The target was a phospholipase from Bacillota, possibly a single domain of the protein: MASKKRKTRCIFPGYKWCGPGCSGPGAPINQVDSCCMRHDKCLDSGRSKCQCDREFLRCLEPHINRYSESGKTAALIYDVMKLRTAFTCSGRKH

The starting design was a 66-residue minibinder: LEANLRRAAEIFLRAFGGSEEDLDGETERLIRDVYRRFLEMNGLSEDDPERVDREFREFIESFANQ

In silico complex, binder last:
């Protein structure tokens, strides 16, 4: 092990897998966190960012709502990632 | 409010490698929704625009680096 865990705080309090520096360990705390875990594992598998991002959006969509904290978190992540895919999933650019 | 949304759009473009020509109505609408939701989630107001700009930039850039 080269450098050890830098204490990068999870952007979303309590979440284990959502956001930079949040790659576990441990079980996801809710279904939105499960989507984040699957996205992290997809990126680690060597699949394209565009493909992983699109699957992440599909995973998040049914959990979006304006009433629960997890639903609001899903909505925010979804909108940021949708914006990201508009730039990273364009057909000409890899 | 509109000046802040323009800065938010610039932050997005810089983070994801776009230019102002990439902004269309749907993109601007999404940026506005993200910005407003970000402020609500973090209890931020435009009373301290430098703090809002810094925190929003750090938030958006974290997604660009994934």
């Amino acid at each position: 092990m080269a450098s050890k865990k830098r204490k990068t705080r999870c952007i979303f309090p309590g979440y284990k897998w959502c956001g930079p520096g949040c790659s576990g360990p441990g079980a996801p705390i809710n279904q939105v966190d499960s989507c984040c875990m699957r996205h992290d594992k997809c990126l680690d598998s060597g699949r394209s960012k565009c493909q992983c991002d699109r699957e992440f959006l599909r995973c998040l969509e049914p959990h979006i709502n304006r009433y629960s904290e997890s639903g609001k978190t899903a909505a925010l992540i979804y909108d940021v990632m949708k914006l990201r895919t508009a730039f990273t999933c364009s057909g000409r650019k890899h | 409010l509109e000046a802040n949304l323009r800065r938010a759009a610039e932050i997005f473009l810089r983070a994801f490698g776009g230019s102002e020509e990439d902004l269309d109505g749907e993109t601007e609408r999404l940026i506005r929704d993200v910005y407003r939701r970000f402020l609500e989630m973090n209890g931020l107001s435009e009373d301290d625009p430098e703090r809002v700009d810094r925190e929003f930039r750090e938030f958006i850039e974290s997604f660009a680096n994934q």

The site centred on a target helix bearing the hydrophobic side chains Leu76, Val80, Met81, Leu83 and Phe87, with the charged Asp79, Lys82 and Arg84 among them. Target loops added Ile11, Phe12, Pro20 and Arg92. All three binder helices touched this surface. All structures were predicted, and the effect of each change on binding was assessed by computation, not by experiment. Each design was made from and compared with the baseline, the best sequence so far, which at first was the starting design.

## Design 1: Leu13Glu + Phe63Leu

Leu13Glu + Phe63Leu scored below the baseline. Binder Phe63 had rested against target Phe12, Val80 and Met81, with a backbone hydrogen bond to Arg84, whereas leucine reached only Val80. Binder Glu13 lost the faint contact that leucine had made with target Phe87. The missing ring was a plausible cause, although the two edits were not separated.

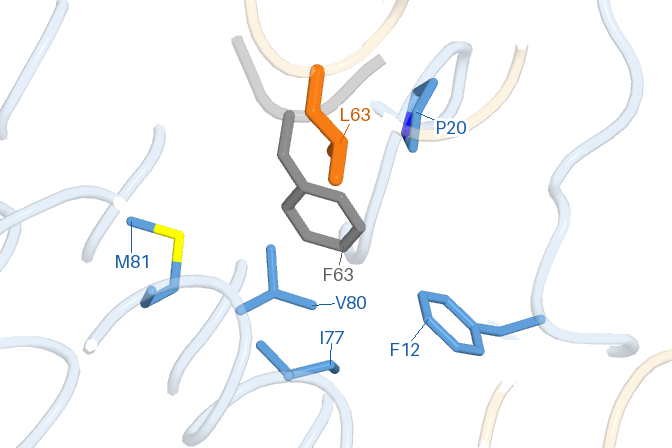
Phe63Leu is shown near target Phe12, Val80 and Met81, with the old side chain in gray, the new one in orange and target residues in blue. The close-ups each come from a single predicted structure, whose polar contacts are dashed; only those that persist from model to model count as bonds in the text.

## Design 2: Phe12Ala + Phe16Glu

Phe12Ala + Phe16Glu, both in helix 1, underperformed in silico. Binder Phe12 had leaned on target Leu83, and binder Phe16 on target Arg84 and Phe87. Neither replacement held a stable contact, so glutamate gained no salt bridge with Arg84 to offset the lost packing.

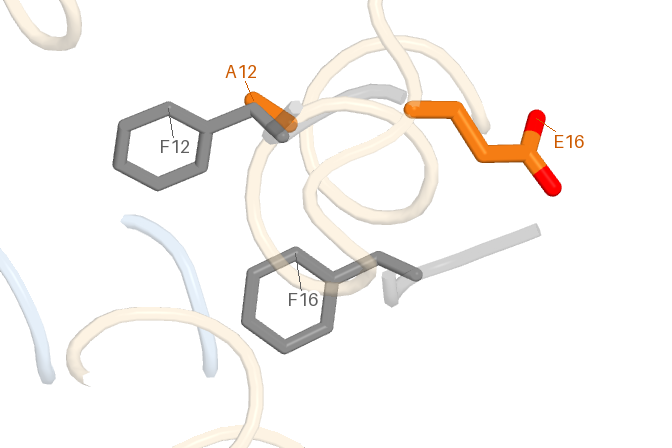
Phe16Glu and Phe12Ala are shown with the old binder overlaid on the new pose.

## Design 3: Phe12Met + Leu30Met

Phe12Met + Leu30Met was predicted to be harmless but offered no advantage, and the baseline stood. Binder Met12 still touched target Leu83. In helix 2, Met30 also kept Leu83 while exchanging target Asp79 for Lys82. Flexible, nonpolar methionine apparently covered this patch about as well as the original residues.

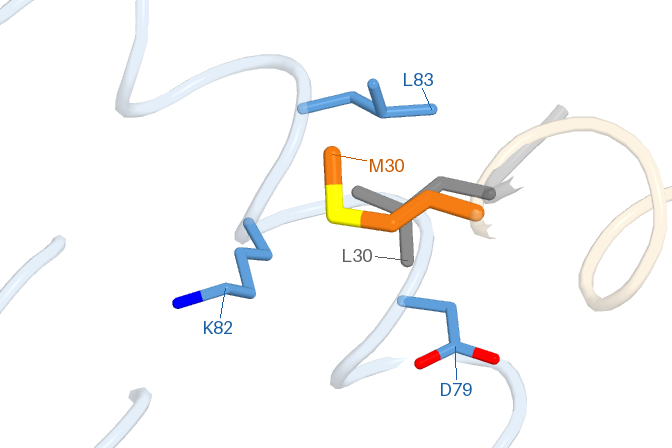
Leu30Met is shown beside target Asp79, Lys82 and Leu83.

## Design 4: Phe16Asp + Ile31Met + Phe63Ile

Phe16Asp + Ile31Met + Phe63Ile was far inferior by the score. The binder could not be placed reliably, so its new contacts were unknown. Removing aromatic rings from helices 1 and 3, while altering a helix 2 contact with target Leu83, may have left too little to hold it in position.

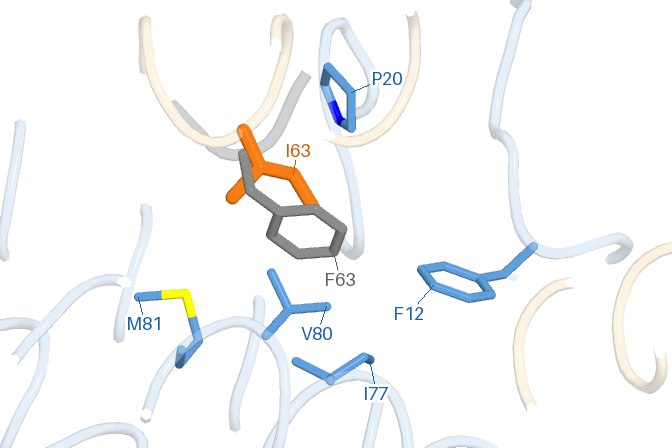
Phe63Ile is shown with target Phe12, Val80 and Met81.

## Design 5: Asp33Arg + Arg37Ser

Asp33Arg + Arg37Ser came out ahead in the prediction and became the baseline. In helix 2, Asp33 had placed a negative charge near target Asp79. Arginine formed a salt bridge there, although it also approached the positive target Arg66. Binder Ser37 only grazed target Leu76, where arginine had covered both Ala75 and Leu76. Turning repulsion into attraction probably outweighed that loss.

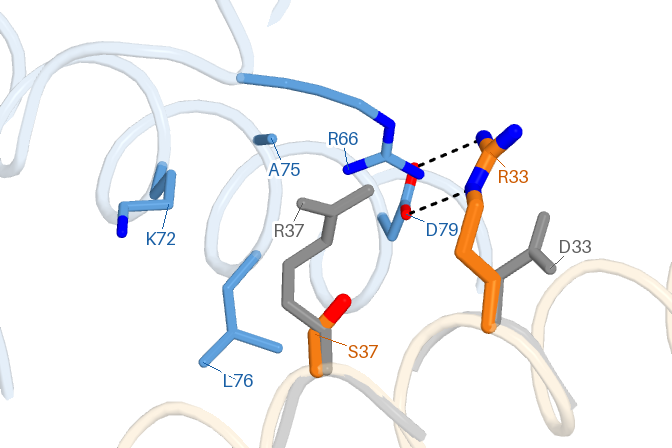
Asp33Arg and Arg37Ser are shown with target Arg66, Ala75, Leu76 and Asp79.

## Design 6: Phe12Ala + Val34Ile + Ser37Arg

Phe12Ala + Val34Ile + Ser37Arg scored far above the baseline, and all three edits were carried forward. The restored Arg37 lay across target Ala75 and Leu76 and joined binder Arg33 in pairing with Asp79. Ile34, slightly larger than valine, kept target Asp79 and Val80 and reached Leu83 in place of Leu76.

Binder Ala12 gave up most of the ring's contact with target Leu83 and Phe87, but binder Phe16 now met Leu83, and Leu13 met Phe87. Binder Asp22 also gained a salt bridge with target Arg92. Both charge pairing and repacking may have contributed, and no single edit could be credited.

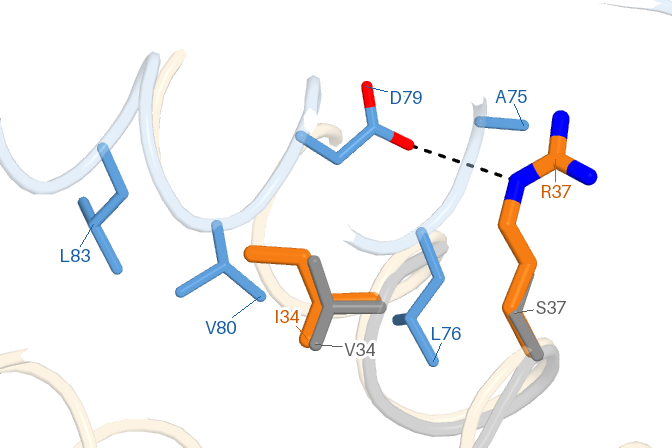
Val34Ile and Ser37Arg are shown against target Ala75, Leu76, Asp79, Val80 and Leu83.

## Design 7: Ala64Gly + Gln66His

At the binder's C-terminal end, Ala64Gly + Gln66His was predicted to be harmful. Position 64 only brushed target Arg84 before and after, but His66 lacked the backbone hydrogen bond that Gln66 had made to target Lys49. Binder Phe63 also lost target Phe12, perhaps because glycine loosened the end of helix 3.

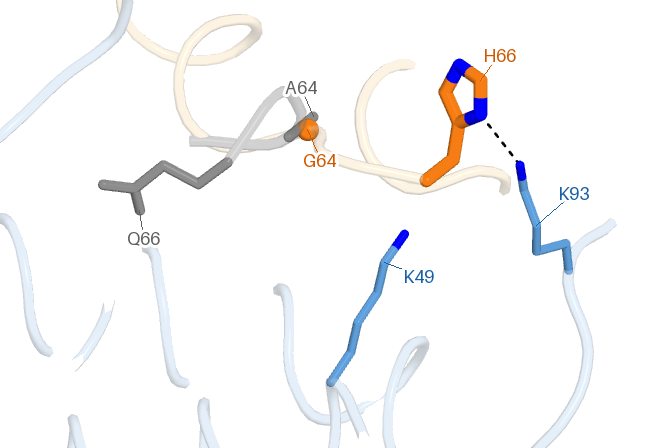
Gln66His and Ala64Gly are shown with target Lys49 and Lys93, with the old binder overlaid on the new pose.

## Design 8: Arg33Met + Phe63Pro

With Arg33Met + Phe63Pro, the binder came out far behind in the prediction. Neutral Met33 could not keep the salt bridge to target Asp79, and Pro63 retained none of the phenylalanine's contacts. The pose shifted, and links to target Lys49, Lys82 and Arg92 disappeared. Proline, which lacks a backbone amide hydrogen, may also have distorted helix 3.

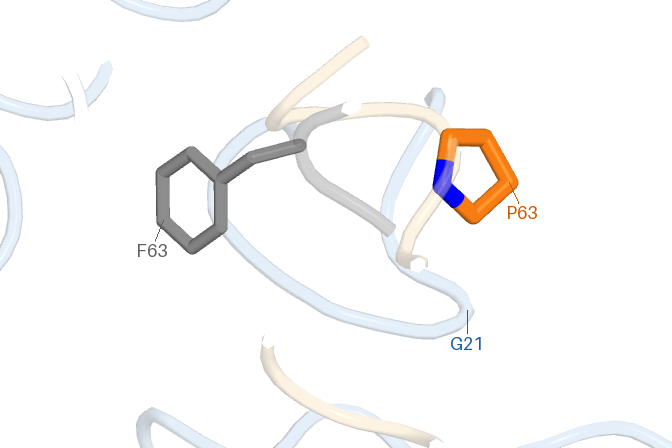
Phe63Pro is shown near target Gly21, with the old binder overlaid on the new pose.

## Design 9: Phe16Leu + Gly17Ser + Arg37Ile

Phe16Leu + Gly17Ser + Arg37Ile scored far below the baseline. Binder Leu16 kept the same partners as phenylalanine, and Ser17 in the adjoining loop touched target Phe87. Binder Ile37 held target Leu76 but lost Ala75 and the salt bridge to Asp79, while binder Asp22 parted from target Arg92. The lost charge pairs offered one explanation, though a poorer fit at 16 or 17 remained possible.

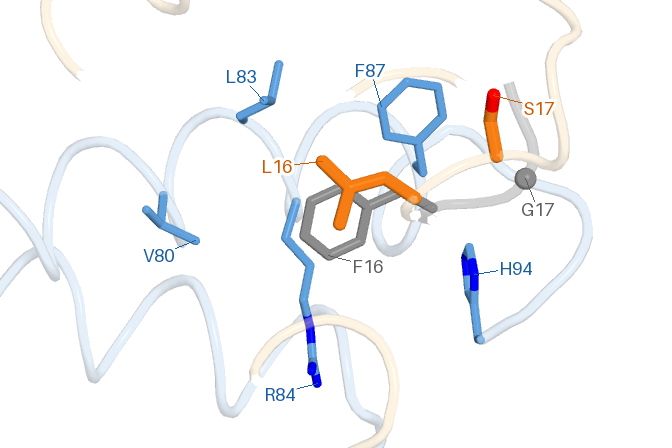
Phe16Leu and Gly17Ser are shown with target Leu83, Arg84, Phe87 and His94.

## Design 10: Asp22Val + Ser62Leu

Asp22Val + Ser62Leu was inferior by the score. The binder's loop residue Asp22 had touched target Phe87 and paired with Arg92, and valine did neither. In helix 3, Leu62 kept target Pro20 and added Ile11, but this extra nonpolar contact apparently did not compensate.

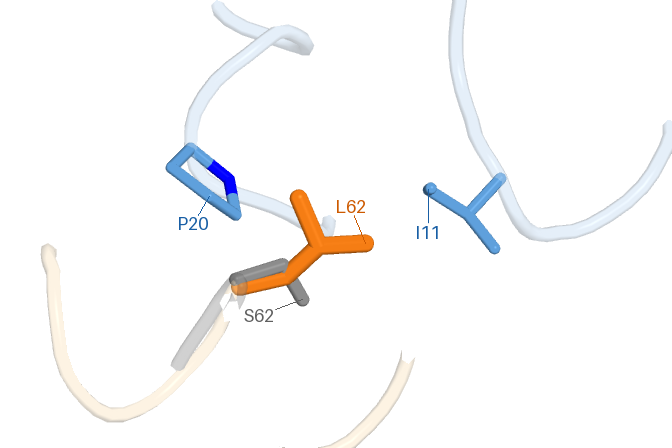
Ser62Leu is shown beside target Ile11 and Pro20.

## Design 11: Asp22Tyr + Arg33Tyr

In silico, Asp22Tyr + Arg33Tyr underperformed the baseline. Binder Tyr22 lay against target Phe87, Arg92 and His94 and hydrogen-bonded with Arg92, while Tyr33 scarcely reached target Asp79. Each edit removed a salt bridge, which suggested that matching charges mattered more here than added aromatic surface.

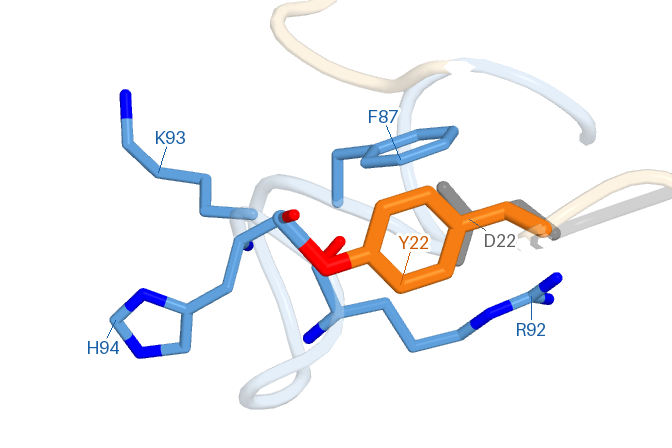
Asp22Tyr is shown with target Phe87, Arg92 and His94.

## Design 12: Leu13Phe + Phe16Asn + Arg37Asp

Leu13Phe + Phe16Asn + Arg37Asp was predicted to be very harmful. Binder positions 13 and 16 both still touched target Phe87, but the small, polar Asn16 lost Leu83 and Arg84. Binder Asp37 left target Ala75 and Leu76 and faced Asp79 with a like charge. Repulsion probably compounded the thinner packing.

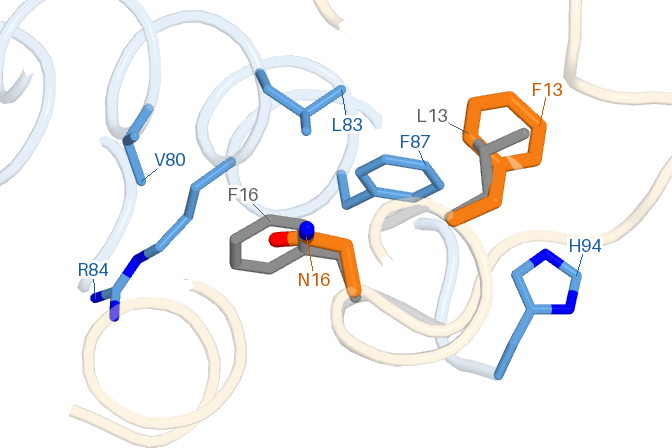
Phe16Asn and Leu13Phe are shown near target Leu83, Arg84 and Phe87.

## Design 13: Phe16Ser + Met41Asn

Phe16Ser + Met41Asn fell far behind in the prediction. Binder Ser16 no longer reached target Arg84. In helix 2, Met41 had fitted among target Phe12, Lys72, Thr73 and Leu76. Asparagine gained a hydrogen bond to the Lys72 backbone but lost Phe12 and Thr73. Short polar groups, which are costly to remove from water, seemed poor substitutes on these surfaces.

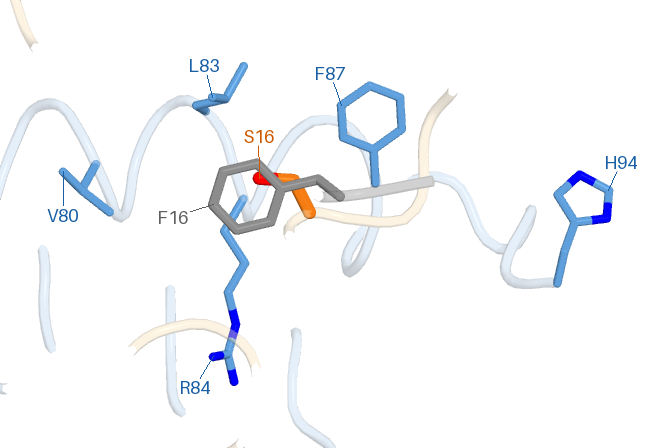
Phe16Ser is shown with target Leu83, Arg84 and Phe87.

## Design 14: Phe16Met + Phe63Tyr

Phe16Met + Phe63Tyr scored about level with the baseline and was not carried forward. Binder Met16 preserved the contacts with target Leu83, Arg84 and Phe87. Binder Tyr63 kept target Val80, Met81 and the backbone hydrogen bond to Arg84, exchanging Phe12 for Gly19. A long nonpolar chain at 16 and a ring at 63 appeared to be enough.

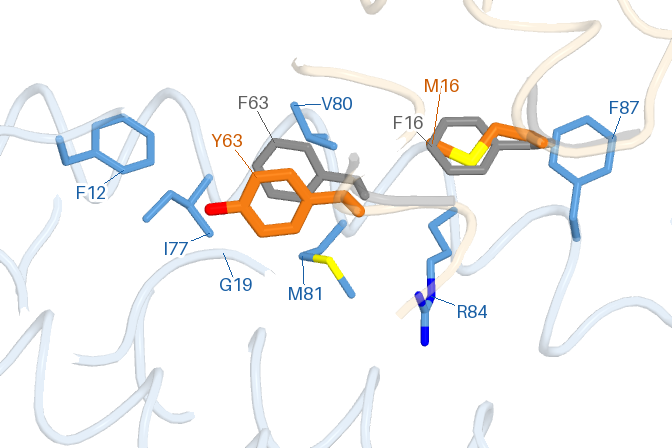
Phe63Tyr and Phe16Met are shown among target Phe12, Gly19, Val80, Met81, Arg84 and Phe87.

## Design 15: Ala12Leu + Leu30Met + Met41Phe

By the score, Ala12Leu + Leu30Met + Met41Phe was far inferior. Binder Leu12 settled against target Leu83, but Met30 lost target Asp79 and Phe41 lost target Lys72. Binder Ile31 and Arg37 also came away from target Leu83 and Leu76, respectively. Crowding was possible, but these modest changes did not explain so large a drop.

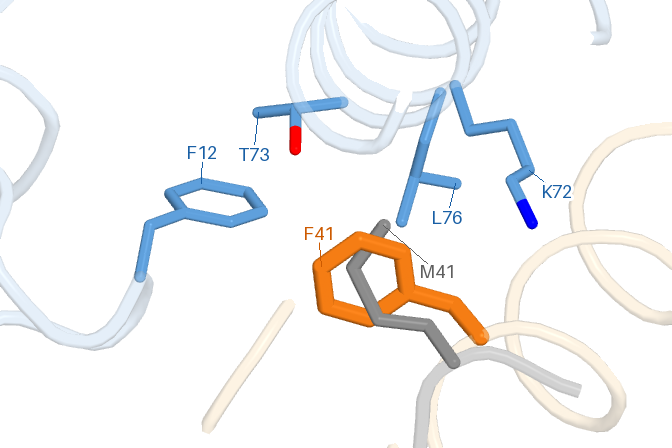
Met41Phe is shown with target Phe12, Lys72, Thr73 and Leu76.

## Design 16: Asp22Pro + Met41Tyr

Asp22Pro + Met41Tyr scored below the baseline. Binder Pro22 lost target Phe87 and the salt bridge to Arg92. Tyr41, like phenylalanine before it, kept target Phe12, Thr73 and Leu76 but not Lys72. A rigid ring may have followed this surface less closely than methionine did.

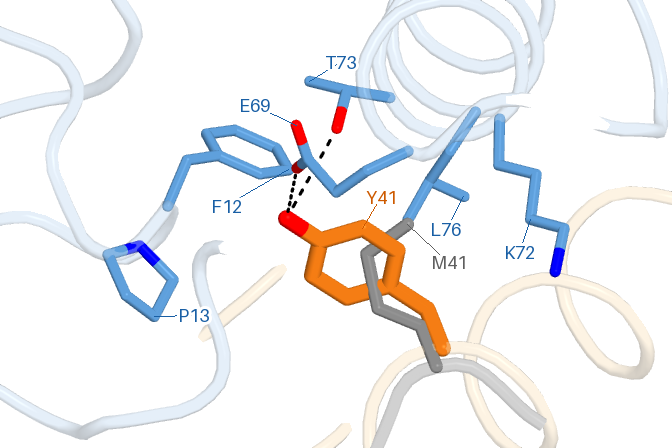
Met41Tyr is shown beside target Phe12, Lys72, Thr73 and Leu76.

## Design 17: Phe16Arg + Asp22Ile + Phe63Arg

Phe16Arg + Asp22Ile + Phe63Arg underperformed severely in silico. The modelled complex was too uncertain for contacts to be read. Both phenylalanines had lain on hydrophobic patches near target Arg84, where positive charges were probably unwelcome, and isoleucine could not replace aspartate in a salt bridge.

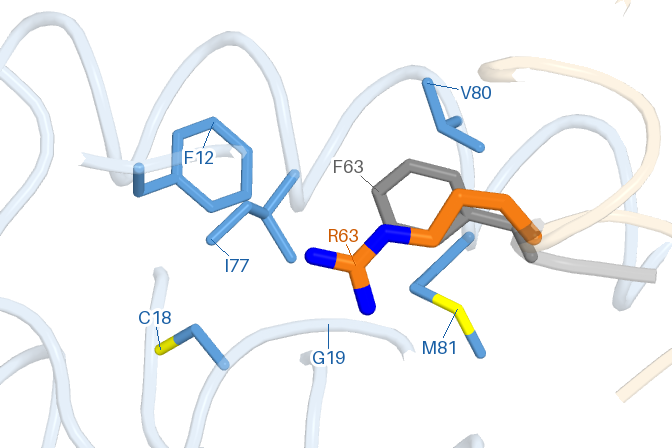
Phe63Arg is shown with target Phe12, Val80 and Met81.

## Design 18: Phe59Ile + Ser62Met

Phe59Ile + Ser62Met, both in helix 3, came out behind in the prediction. Binder Phe59 had spanned target Ile11, Phe12, Leu76 and Val80, whereas isoleucine touched only Ile11. Binder Met62 spread from target Pro20 onto Ile11, Phe12 and Gly19. Wider coverage of the loops apparently could not replace a ring that bridged loop and helix.

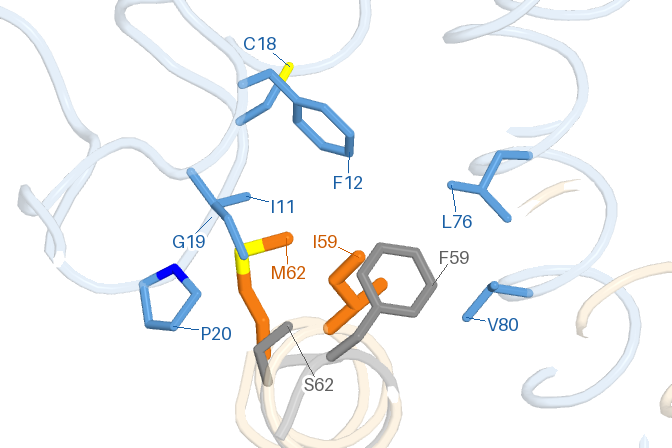
Ser62Met and Phe59Ile are shown with target Ile11, Phe12, Gly19, Pro20, Leu76 and Val80.

## The resulting binder

Design 6 was the best overall and scored far above the start, from which it differed by Phe12Ala + Asp33Arg + Val34Ile. Its sequence was: LEANLRRAAEIALRAFGGSEEDLDGETERLIRRIYRRFLEMNGLSEDDPERVDREFREFIESFANQ

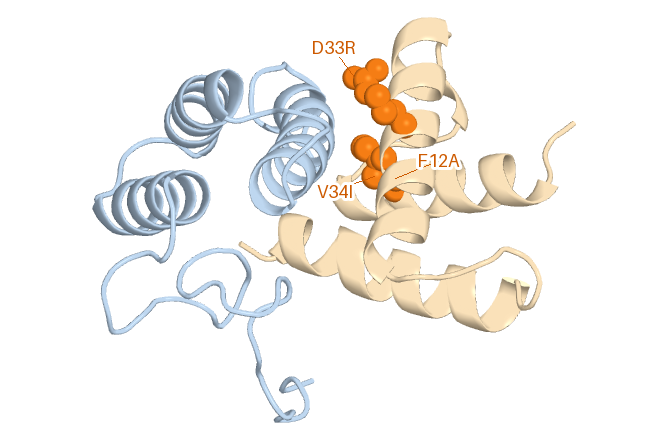
The whole final complex is shown with the target in pale blue, the binder in pale orange and side chains that differ from the start as orange spheres.

Because edits always came in groups, the preferences of individual positions remained inferences. The predictions favored a broad hydrophobic face, with aromatic rings at binder positions 59 and 63 between target Val80 and the neighbouring loops. Position 16 suited phenylalanine or methionine against target Leu83, Arg84 and Phe87. Binder Leu30, Ile31 and Ile34 supplied aliphatic packing around target Leu83, and flexible Met41 reached target Phe12, Lys72 and Leu76. With these in place, binder position 12 could be small.

Around that face, the predictions favored complementary charges: arginine at binder positions 33 and 37 opposite target Asp79, and aspartate at 22 opposite target Arg92. They disfavored designs with acidic residues facing Asp79, uncharged residues at 22, polar or charged residues at 16, asparagine or a ring at 41, no ring at 59 or 63, or glycine or proline late in helix 3. Extra contacts at the rim brought no predicted gain in binding when they came with the loss of a salt bridge or a central aromatic ring.